# Mutating a minibinder against a periplasmic heavy metal sensor

The target is a periplasmic heavy metal sensor from Nitrospirota.

Target sequence: MLKGVIHAARKRTIPVLALTFALLGGNWSSAWAADPPCDKYPSAKQARCAEIWKELNKEDGPSIAQFGLDQLKRREQGKINAEQHLGENMAFIKQSTDKRLERLRARMEKE

Starting binder sequence: QPDYYYVEITVDPVNRRVYIEIDGRTYSAPYEKAQELIERVVEKYELDEEAKMEMLALLMLLLALQ

Structure prediction before any mutation:
């Protein structure tokens, strides 16, 4: 059996560090610390960025899941080996993420 | 309520089942229903869509490494 672990964020989480800086009123960059990829935008645009990113992730989820099932079937049919299975899955995830970031940028430029 | 959960995903190639452990609870489904399982866990624990995508990516990695 193989296992992996992630840290999963809740939908309505406010970063504690950003709140702490705002309360102290320091000269630091006290703006909210948005999660990547939205941390690159001005504070005024970060809520819109997060909304778009959530939508894009929701749109891509089913195709990612279907790709994974198709790849498992190909592995079980002997059409790809273990190394191809891993490499193709990793490449697909990278490609999907890169394209999603591109779509985010395009959406953010439209307002 | 916590800001984050540790999520553990385990694959069992003998029984062709996926297990997700979160908040001390374990959920499972056959490989073919793993996406539905992830969606149910995301909904139940109010996880964000980035967490869902990370769980899918981890699942694909684990399935390839089995």
């Amino acid at each position: 059996m193989l296992k992996g672990v992630i840290h999963a964020a809740r939908k309505r989480t406010i970063p504690v560090l950003a709140l702490t800086f705002a309360l102290l009123g320091g000269n630091w960059s006290s703006a909210w610390a948005a999660d990547p990829p939205c941390d690159k935008y001005p504070s005024a645009k970060q809520a819109r960025c997060a909304e778009i990113w959530k939508e894009l992730n929701k749109e891509d989820g089913p195709s990612i899941a279907q790709f994974g099932l198709d790849q498992l079937k190909r592995r079980e049919q002997g059409k790809i080996n273990a190394e191809q299975h891993l490499g193709e899955n990793m490449a697909f995830i990278k490609q999907s993420t890169d394209k999603r970031l591109e779509r985010l940028r395009a959406r953010m430029e439209k307002e | 309520q916590p800001d984050y959960y540790y999520v553990e995903i385990t694959v069992d190639p003998v029984n062709r089942r996926v297990y997700i452990e979160i908040d001390g609870r374990t959920y499972s489904a056959p490989y073919e229903k793993a996406q539905e399982l992830i969606e149910r866990v995301v909904e139940k624990y109010e996880l964000d869509e980035e967490a869902k995508m990370e769980m899918l990516a981890l699942l694909m990695l684990l399935l390839a490494l089995q």

All structures and binding effects here are computational predictions, not experimental measurements.

1. Does D12G+L56R improve the starting design's predicted binding? Result: No, it is predicted to bind far worse. Before the change, the binder's Asp12, in its first strand, rests against target Met1, while Leu56, in its second helix, grazes target Gly61, Ile64 and Ala65. The mutant cannot be placed reliably on the target, so contacts do not explain the loss, and neither mutation can be blamed alone.

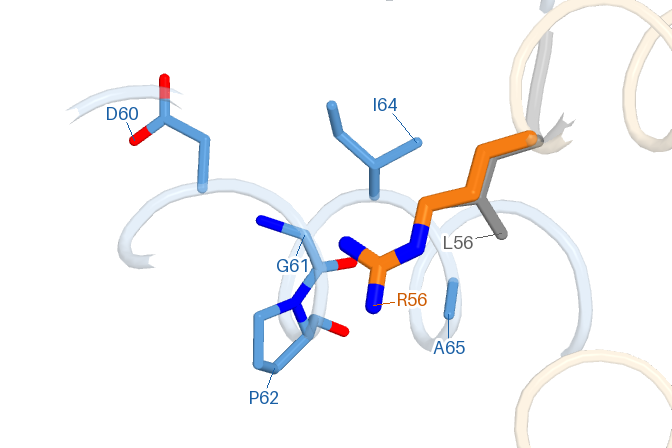
L56R overlaid on the earlier pose, with the old side chain gray, the new one orange, and target residues including Gly61, Ile64 and Ala65 blue. These views use one predicted model apiece and draw its polar contacts as dashes; the discussion ignores those that don't recur across predictions.

2. What is the net effect of making L65Q in the starting design? Result: A net gain in predicted binding. At the end of the binder's second helix, Gln65 lies against target Leu86 just as leucine did. A polar side chain may suit a partly exposed helix end better, though the unchanged contact offers no explanation. This mutant becomes the best design so far.

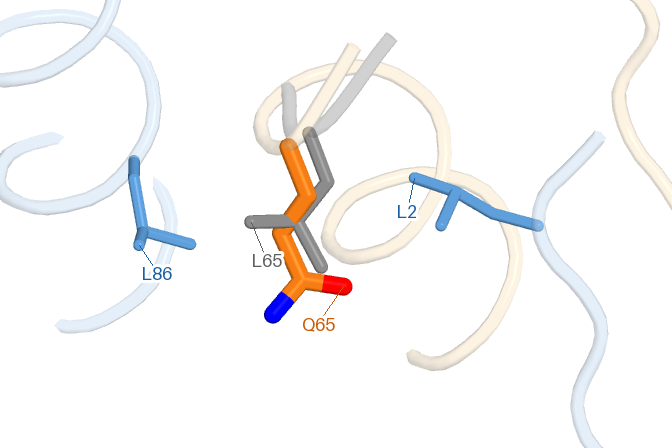
L65Q with target Leu2 and Leu86.

3. What does adding E32L do to the interaction with the target? Result: It greatly loosens the predicted interaction and is dropped. The binder's loop residue Glu32 only brushes target Leu69, yet with leucine there, no dependable binding arrangement emerges. The position may prefer a polar side chain, but so faint a contact cannot account for the size of the loss.

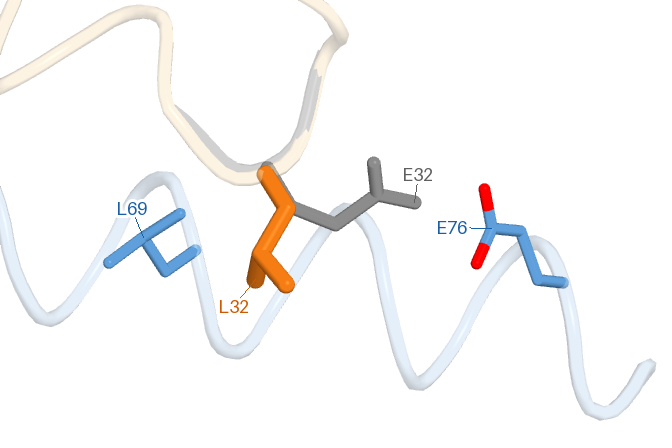
E32L overlaid on the earlier pose, with target Leu69 and Glu76.

4. Does A57F help or harm binding? Result: It helps, by prediction. In the binder's second helix, Ala57 touches target Ile93, whereas Phe57 reaches both Ile64 and Ile93. Nearby, binder Met53 gains contact with target Arg100 and binder Leu56 with target Ile64, while binder Met60 trades target Ile93 for Phe92. The ring probably fills hydrophobic space that alanine leaves empty. A57F joins L65Q in the best design so far.

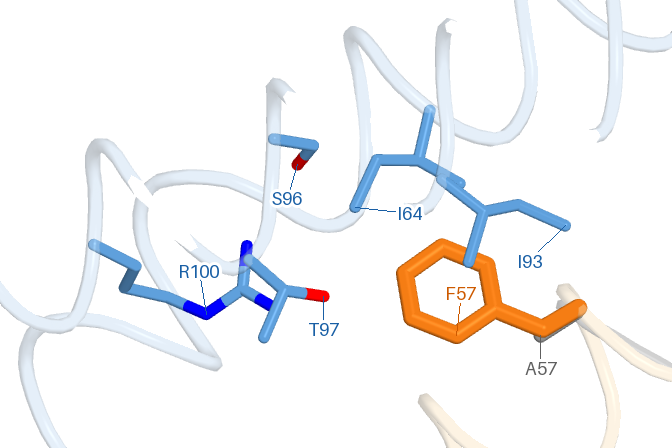
A57F with target Ile64, Ile93, Ser96, Thr97 and Arg100.

5. Does binding go up, go down or stay flat with E46W? Result: Predicted binding goes down, so Glu46 stays. This binder loop residue forms a salt bridge with target Arg10 and a hydrogen bond between its backbone and that of target Lys11. Tryptophan merely skims both, and binder Tyr4 and Thr10 lose contact with target Ala9 and Lys3, respectively. A bulky neutral ring seems a poor substitute for an acid beside this basic stretch.

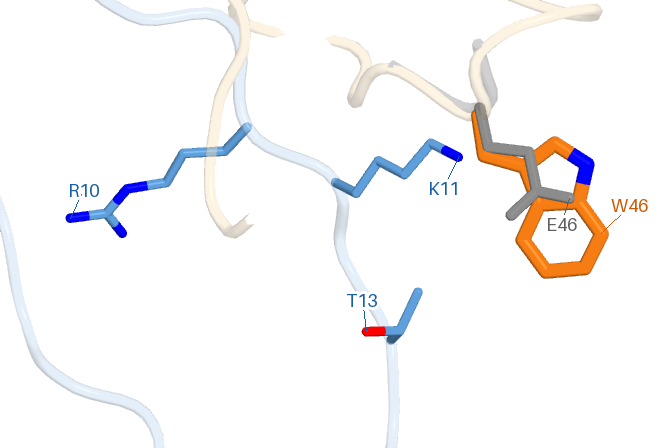
E46W with target Arg10, Lys11 and Thr13.

6. Would swapping the best design so far for its Y4W+M60Y mutant improve binding? Result: No, it is a large predicted setback, and both mutations are discarded. The binder's strand residue Tyr4 touches target Ala9. Its helix residue Met60 nestles among target Phe67, Gly68, Asn89 and Phe92, with its backbone hydrogen-bonded to Asn89. The mutant yields no trustworthy complex. A rigid ring may not fit where flexible methionine does, but Y4W could also be responsible.

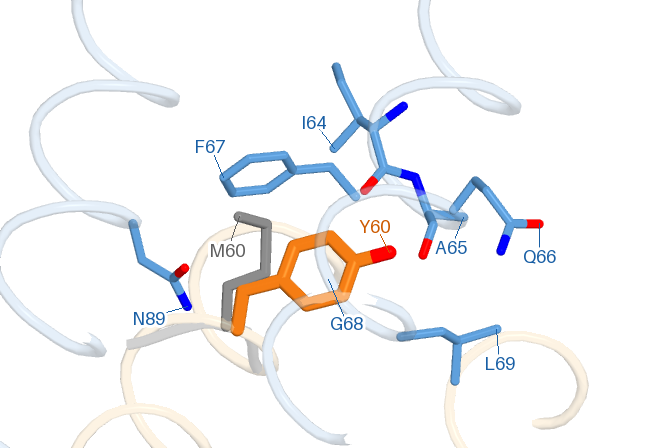
M60Y overlaid on the earlier pose, with target residues including Phe67, Gly68 and Asn89.

7. Does I9L make the binder grip the target better? Result: No, predicted binding stays about the same, and Ile9 remains. Either residue in the binder's first strand pairs with target Gly4 through a backbone hydrogen bond, which needs no particular side chain. Binder Met53 loses contact with target Arg100 at no evident cost.

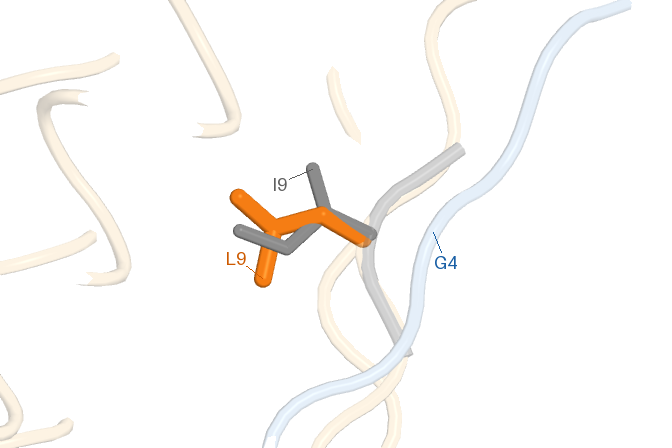
I9L with target Gly4.

8. What is the net effect of L56Q on binding? Result: No net effect is predicted, so Leu56 stays. In the binder's second helix, glutamine keeps leucine's contact with target Ile64 and adds a hydrogen bond to the backbone of target Gly61. The new bond may only repay the cost of taking a polar group out of water.

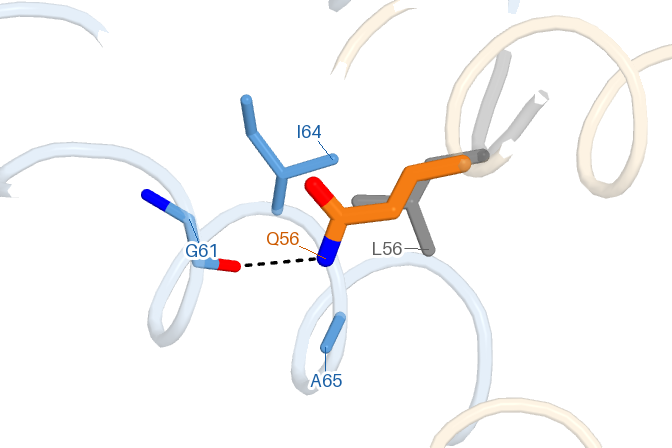
L56Q with target Gly61, Ile64 and Ala65.

9. What does Q35Y+D48A do to the interaction? Result: It tightens the modelled interaction. In the binder's first helix, Tyr35 keeps glutamine's contacts with target Ala65 and Leu69 and adds Gly68. In a binder loop, Ala48 retains aspartate's backbone bond and packing with target Ala9 but loses Lys11. Elsewhere, binder Tyr4 gains target Ala8, binder Met60 trades target Gly68 for Ile93, and binder Tyr45 loses a backbone bond to target Arg10. Better coverage of the target helix may contribute, but neither mutation can be credited alone. Both are carried forward.

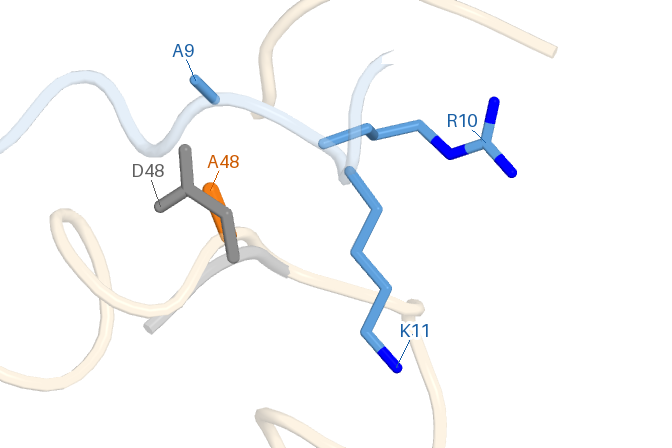
D48A with target Ala9, Arg10 and Lys11.

10. Does E32K help or harm binding? Result: Neither, really, according to the prediction. The binder's loop residue Glu32 now sits near the similarly charged target Glu76. Lysine removes that pairing but makes only glancing contact with target Leu69 and Glu76. The repulsion may be weak, and either charge seems acceptable here although leucine was not. Glu32 stays.

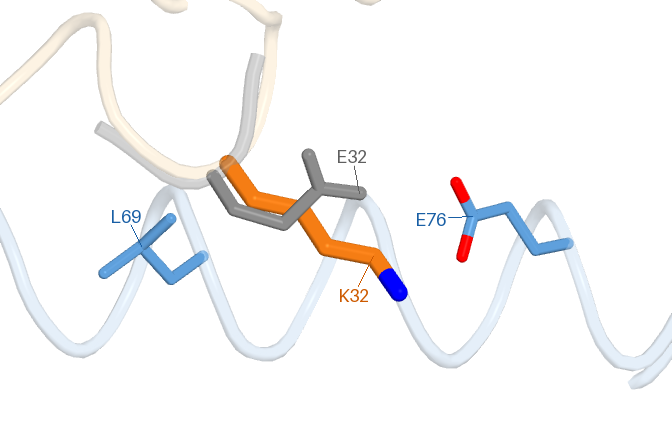
E32K with target Leu69 and Glu76.

11. Up, down or flat: how does A64R affect binding? Result: Predicted binding goes sharply down, and Ala64 is kept. Near the end of the binder's second helix, alanine fits against target His85 and Leu86 while its backbone bonds to target Arg75. Arginine keeps the packing, but its backbone bonds to His85 instead. Binder Gln66 also loses its bond to Arg75 and binder Gln65 leaves Leu86, though binder Leu61 gains target Met90. A long, positive side chain near Arg75 probably displaces the helix end.

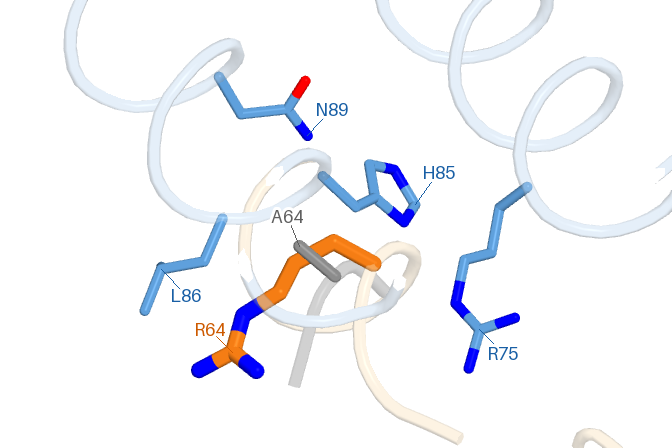
A64R with target Arg75, His85, Leu86 and Asn89.

12. Would the Y35V mutant improve on the best design so far? Result: No, it is a sideways move in predicted binding, and Tyr35 stays. Valine in the binder's first helix still touches target Ala65 and Leu69. It gives up target Gly68, which binder Met60 picks up. The aromatic ring thus appears dispensable, although this does not reveal which half of Q35Y+D48A brought the earlier gain.

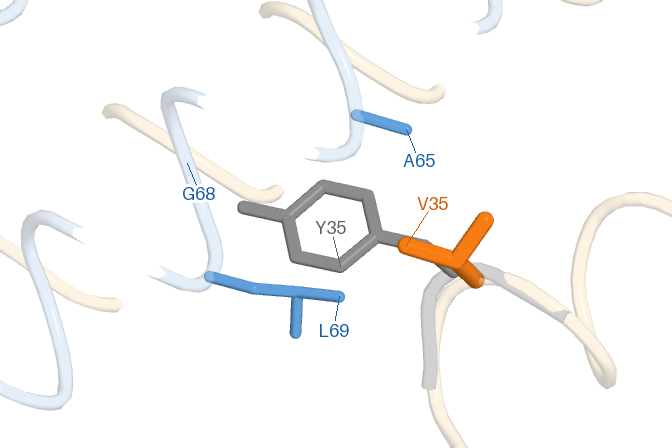
Y35V with target Ala65, Gly68 and Leu69.

13. Does I9E make the binder bind better? Result: No, computed binding is about the same, and the mutation is left out. Even with a charged side chain, this position in the binder's strand keeps its backbone hydrogen bond to target Gly4. Together with I9L, this suggests that the backbone does the work here.

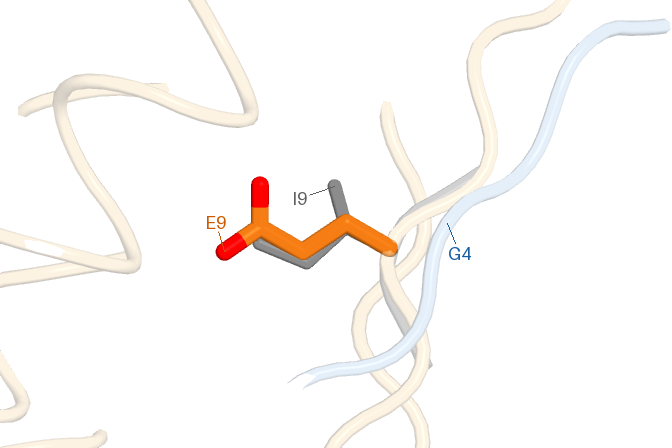
I9E with target Gly4.

14. What is the net effect of Q1D? Result: Essentially none on predicted binding, so Gln1 remains. The binder's first residue lies against target Arg10 either way, with aspartate replacing a hydrogen bond by a salt bridge. Charge pairing at a chain end may add little because the end is likely mobile and surrounded by water.

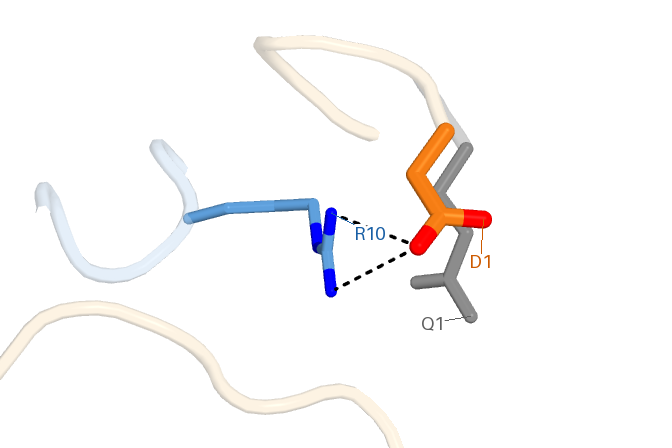
Q1D with target Arg10.

15. What does E54V do to the interaction? Result: Nothing notable; the predicted interaction holds, and Glu54 stays. From the binder's second helix, both glutamate and valine lean on target Ile6. The carbon portion of glutamate may already supply what this hydrophobic contact needs.

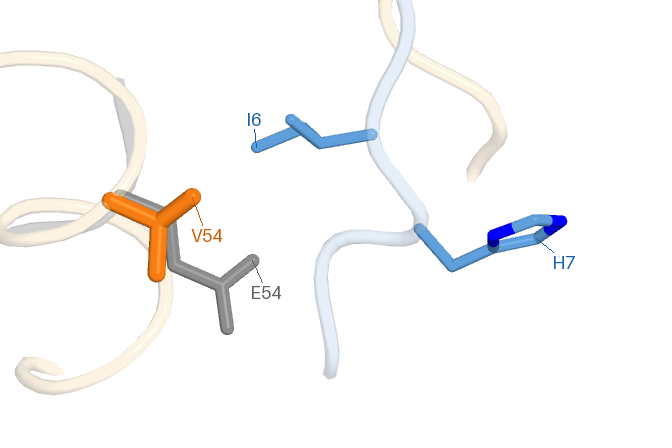
E54V with target Ile6 and His7.

16. Does E49Q+M55H help or harm binding? Result: Neither, by prediction, and the pair is not adopted. Both positions lie in the binder's second helix. Gln49 lies along target Lys54 and Lys58 as glutamate did, and His55 takes over methionine's contact with target Ile6. The negative charge at position 49 seems unnecessary, though the two mutations could offset each other.

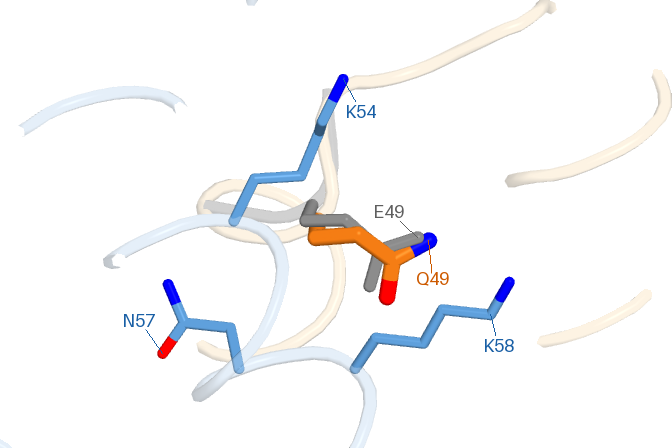
E49Q with target Lys54, Asn57 and Lys58.

17. Is binding up, down or flat with E54K+A64S? Result: Predicted binding is flat, and neither mutation is kept. In the binder's second helix, Lys54 still touches target Ile6 despite the reversed charge. Ser64 preserves alanine's contacts with target His85 and Leu86 and its backbone bond to target Arg75. Unlike arginine, serine is presumably small enough to leave the helix end in place.

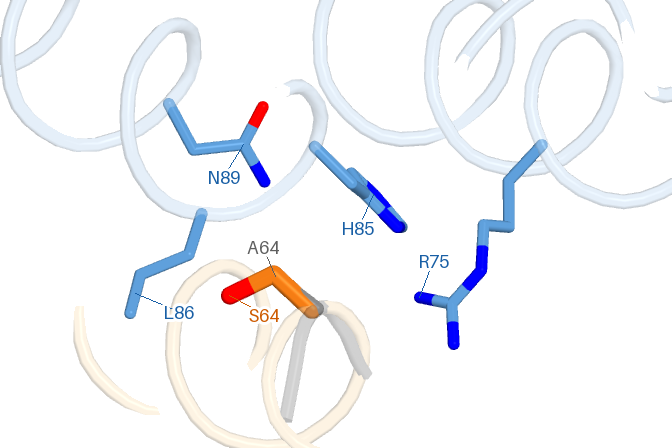
A64S with target Arg75, His85, Leu86 and Asn89.

18. Would switching to the A51S mutant improve binding? Result: No, it is predicted to be an even trade, so Ala51 stays. Serine in the binder's second helix keeps alanine's contact with target Ala8 and adds a hydrogen bond to the backbone of target Ala9. Meanwhile, binder Gln1 loses its hydrogen bond to target Arg10. As with L56Q, the new bond may simply replace one made to water.

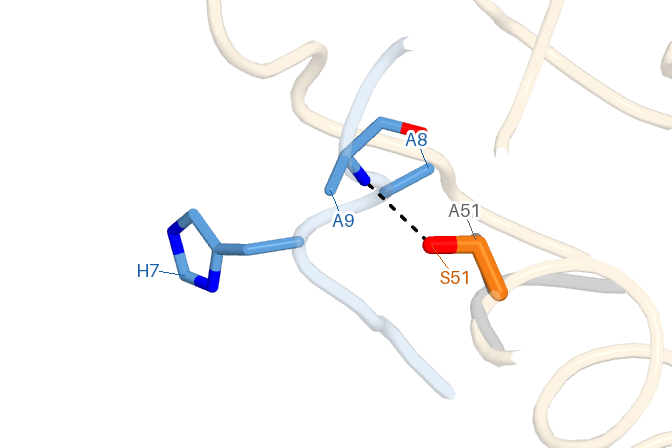
A51S with target His7, Ala8 and Ala9.

The best design overall carries Q35Y+D48A+A57F+L65Q. It is predicted to bind far better than the starting design, and its interface is modelled with confidence.

Final binder sequence: QPDYYYVEITVDPVNRRVYIEIDGRTYSAPYEKAYELIERVVEKYELAEEAKMEMLFLLMLLLAQQ

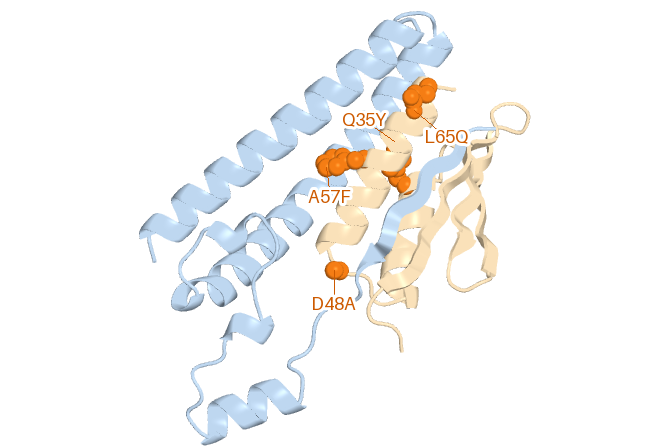
The final complex, with the target pale blue, the binder pale orange and the side chains changed from the start as orange spheres.

What does this target want from a binder? The predictions favor a strand that pairs with the target's N-terminal strand. Binder Tyr5, Val7, Ile9 and Val11 bond backbone to backbone with target Ala8, Ile6, Gly4 and Leu2, and position 9 accepts quite different side chains. Acidic binder residues flank this pairing: Glu8 meets target Lys3, and Glu46, which is worth preserving, meets target Arg10.

Against the target's helices, the predictions favor a large hydrophobic residue at binder position 57, where phenylalanine spans target Ile64 and Ile93, with Met60 packed alongside. Binder position 64 suits a small residue, alanine or serine, and position 65 does better with glutamine than leucine. Tyrosine and valine serve about equally at position 35 when Ala48 is present, and position 54 tolerates acidic, basic or hydrophobic side chains.

The predictions argue against arginine at binder position 64, tryptophan at 46 and leucine at 32, as well as the pairs D12G+L56R and Y4W+M60Y. The new hydrogen bonds at positions 51 and 56 and the salt bridge at position 1 bring no clear computed gain, so an added polar contact is not enough reason to keep a mutation.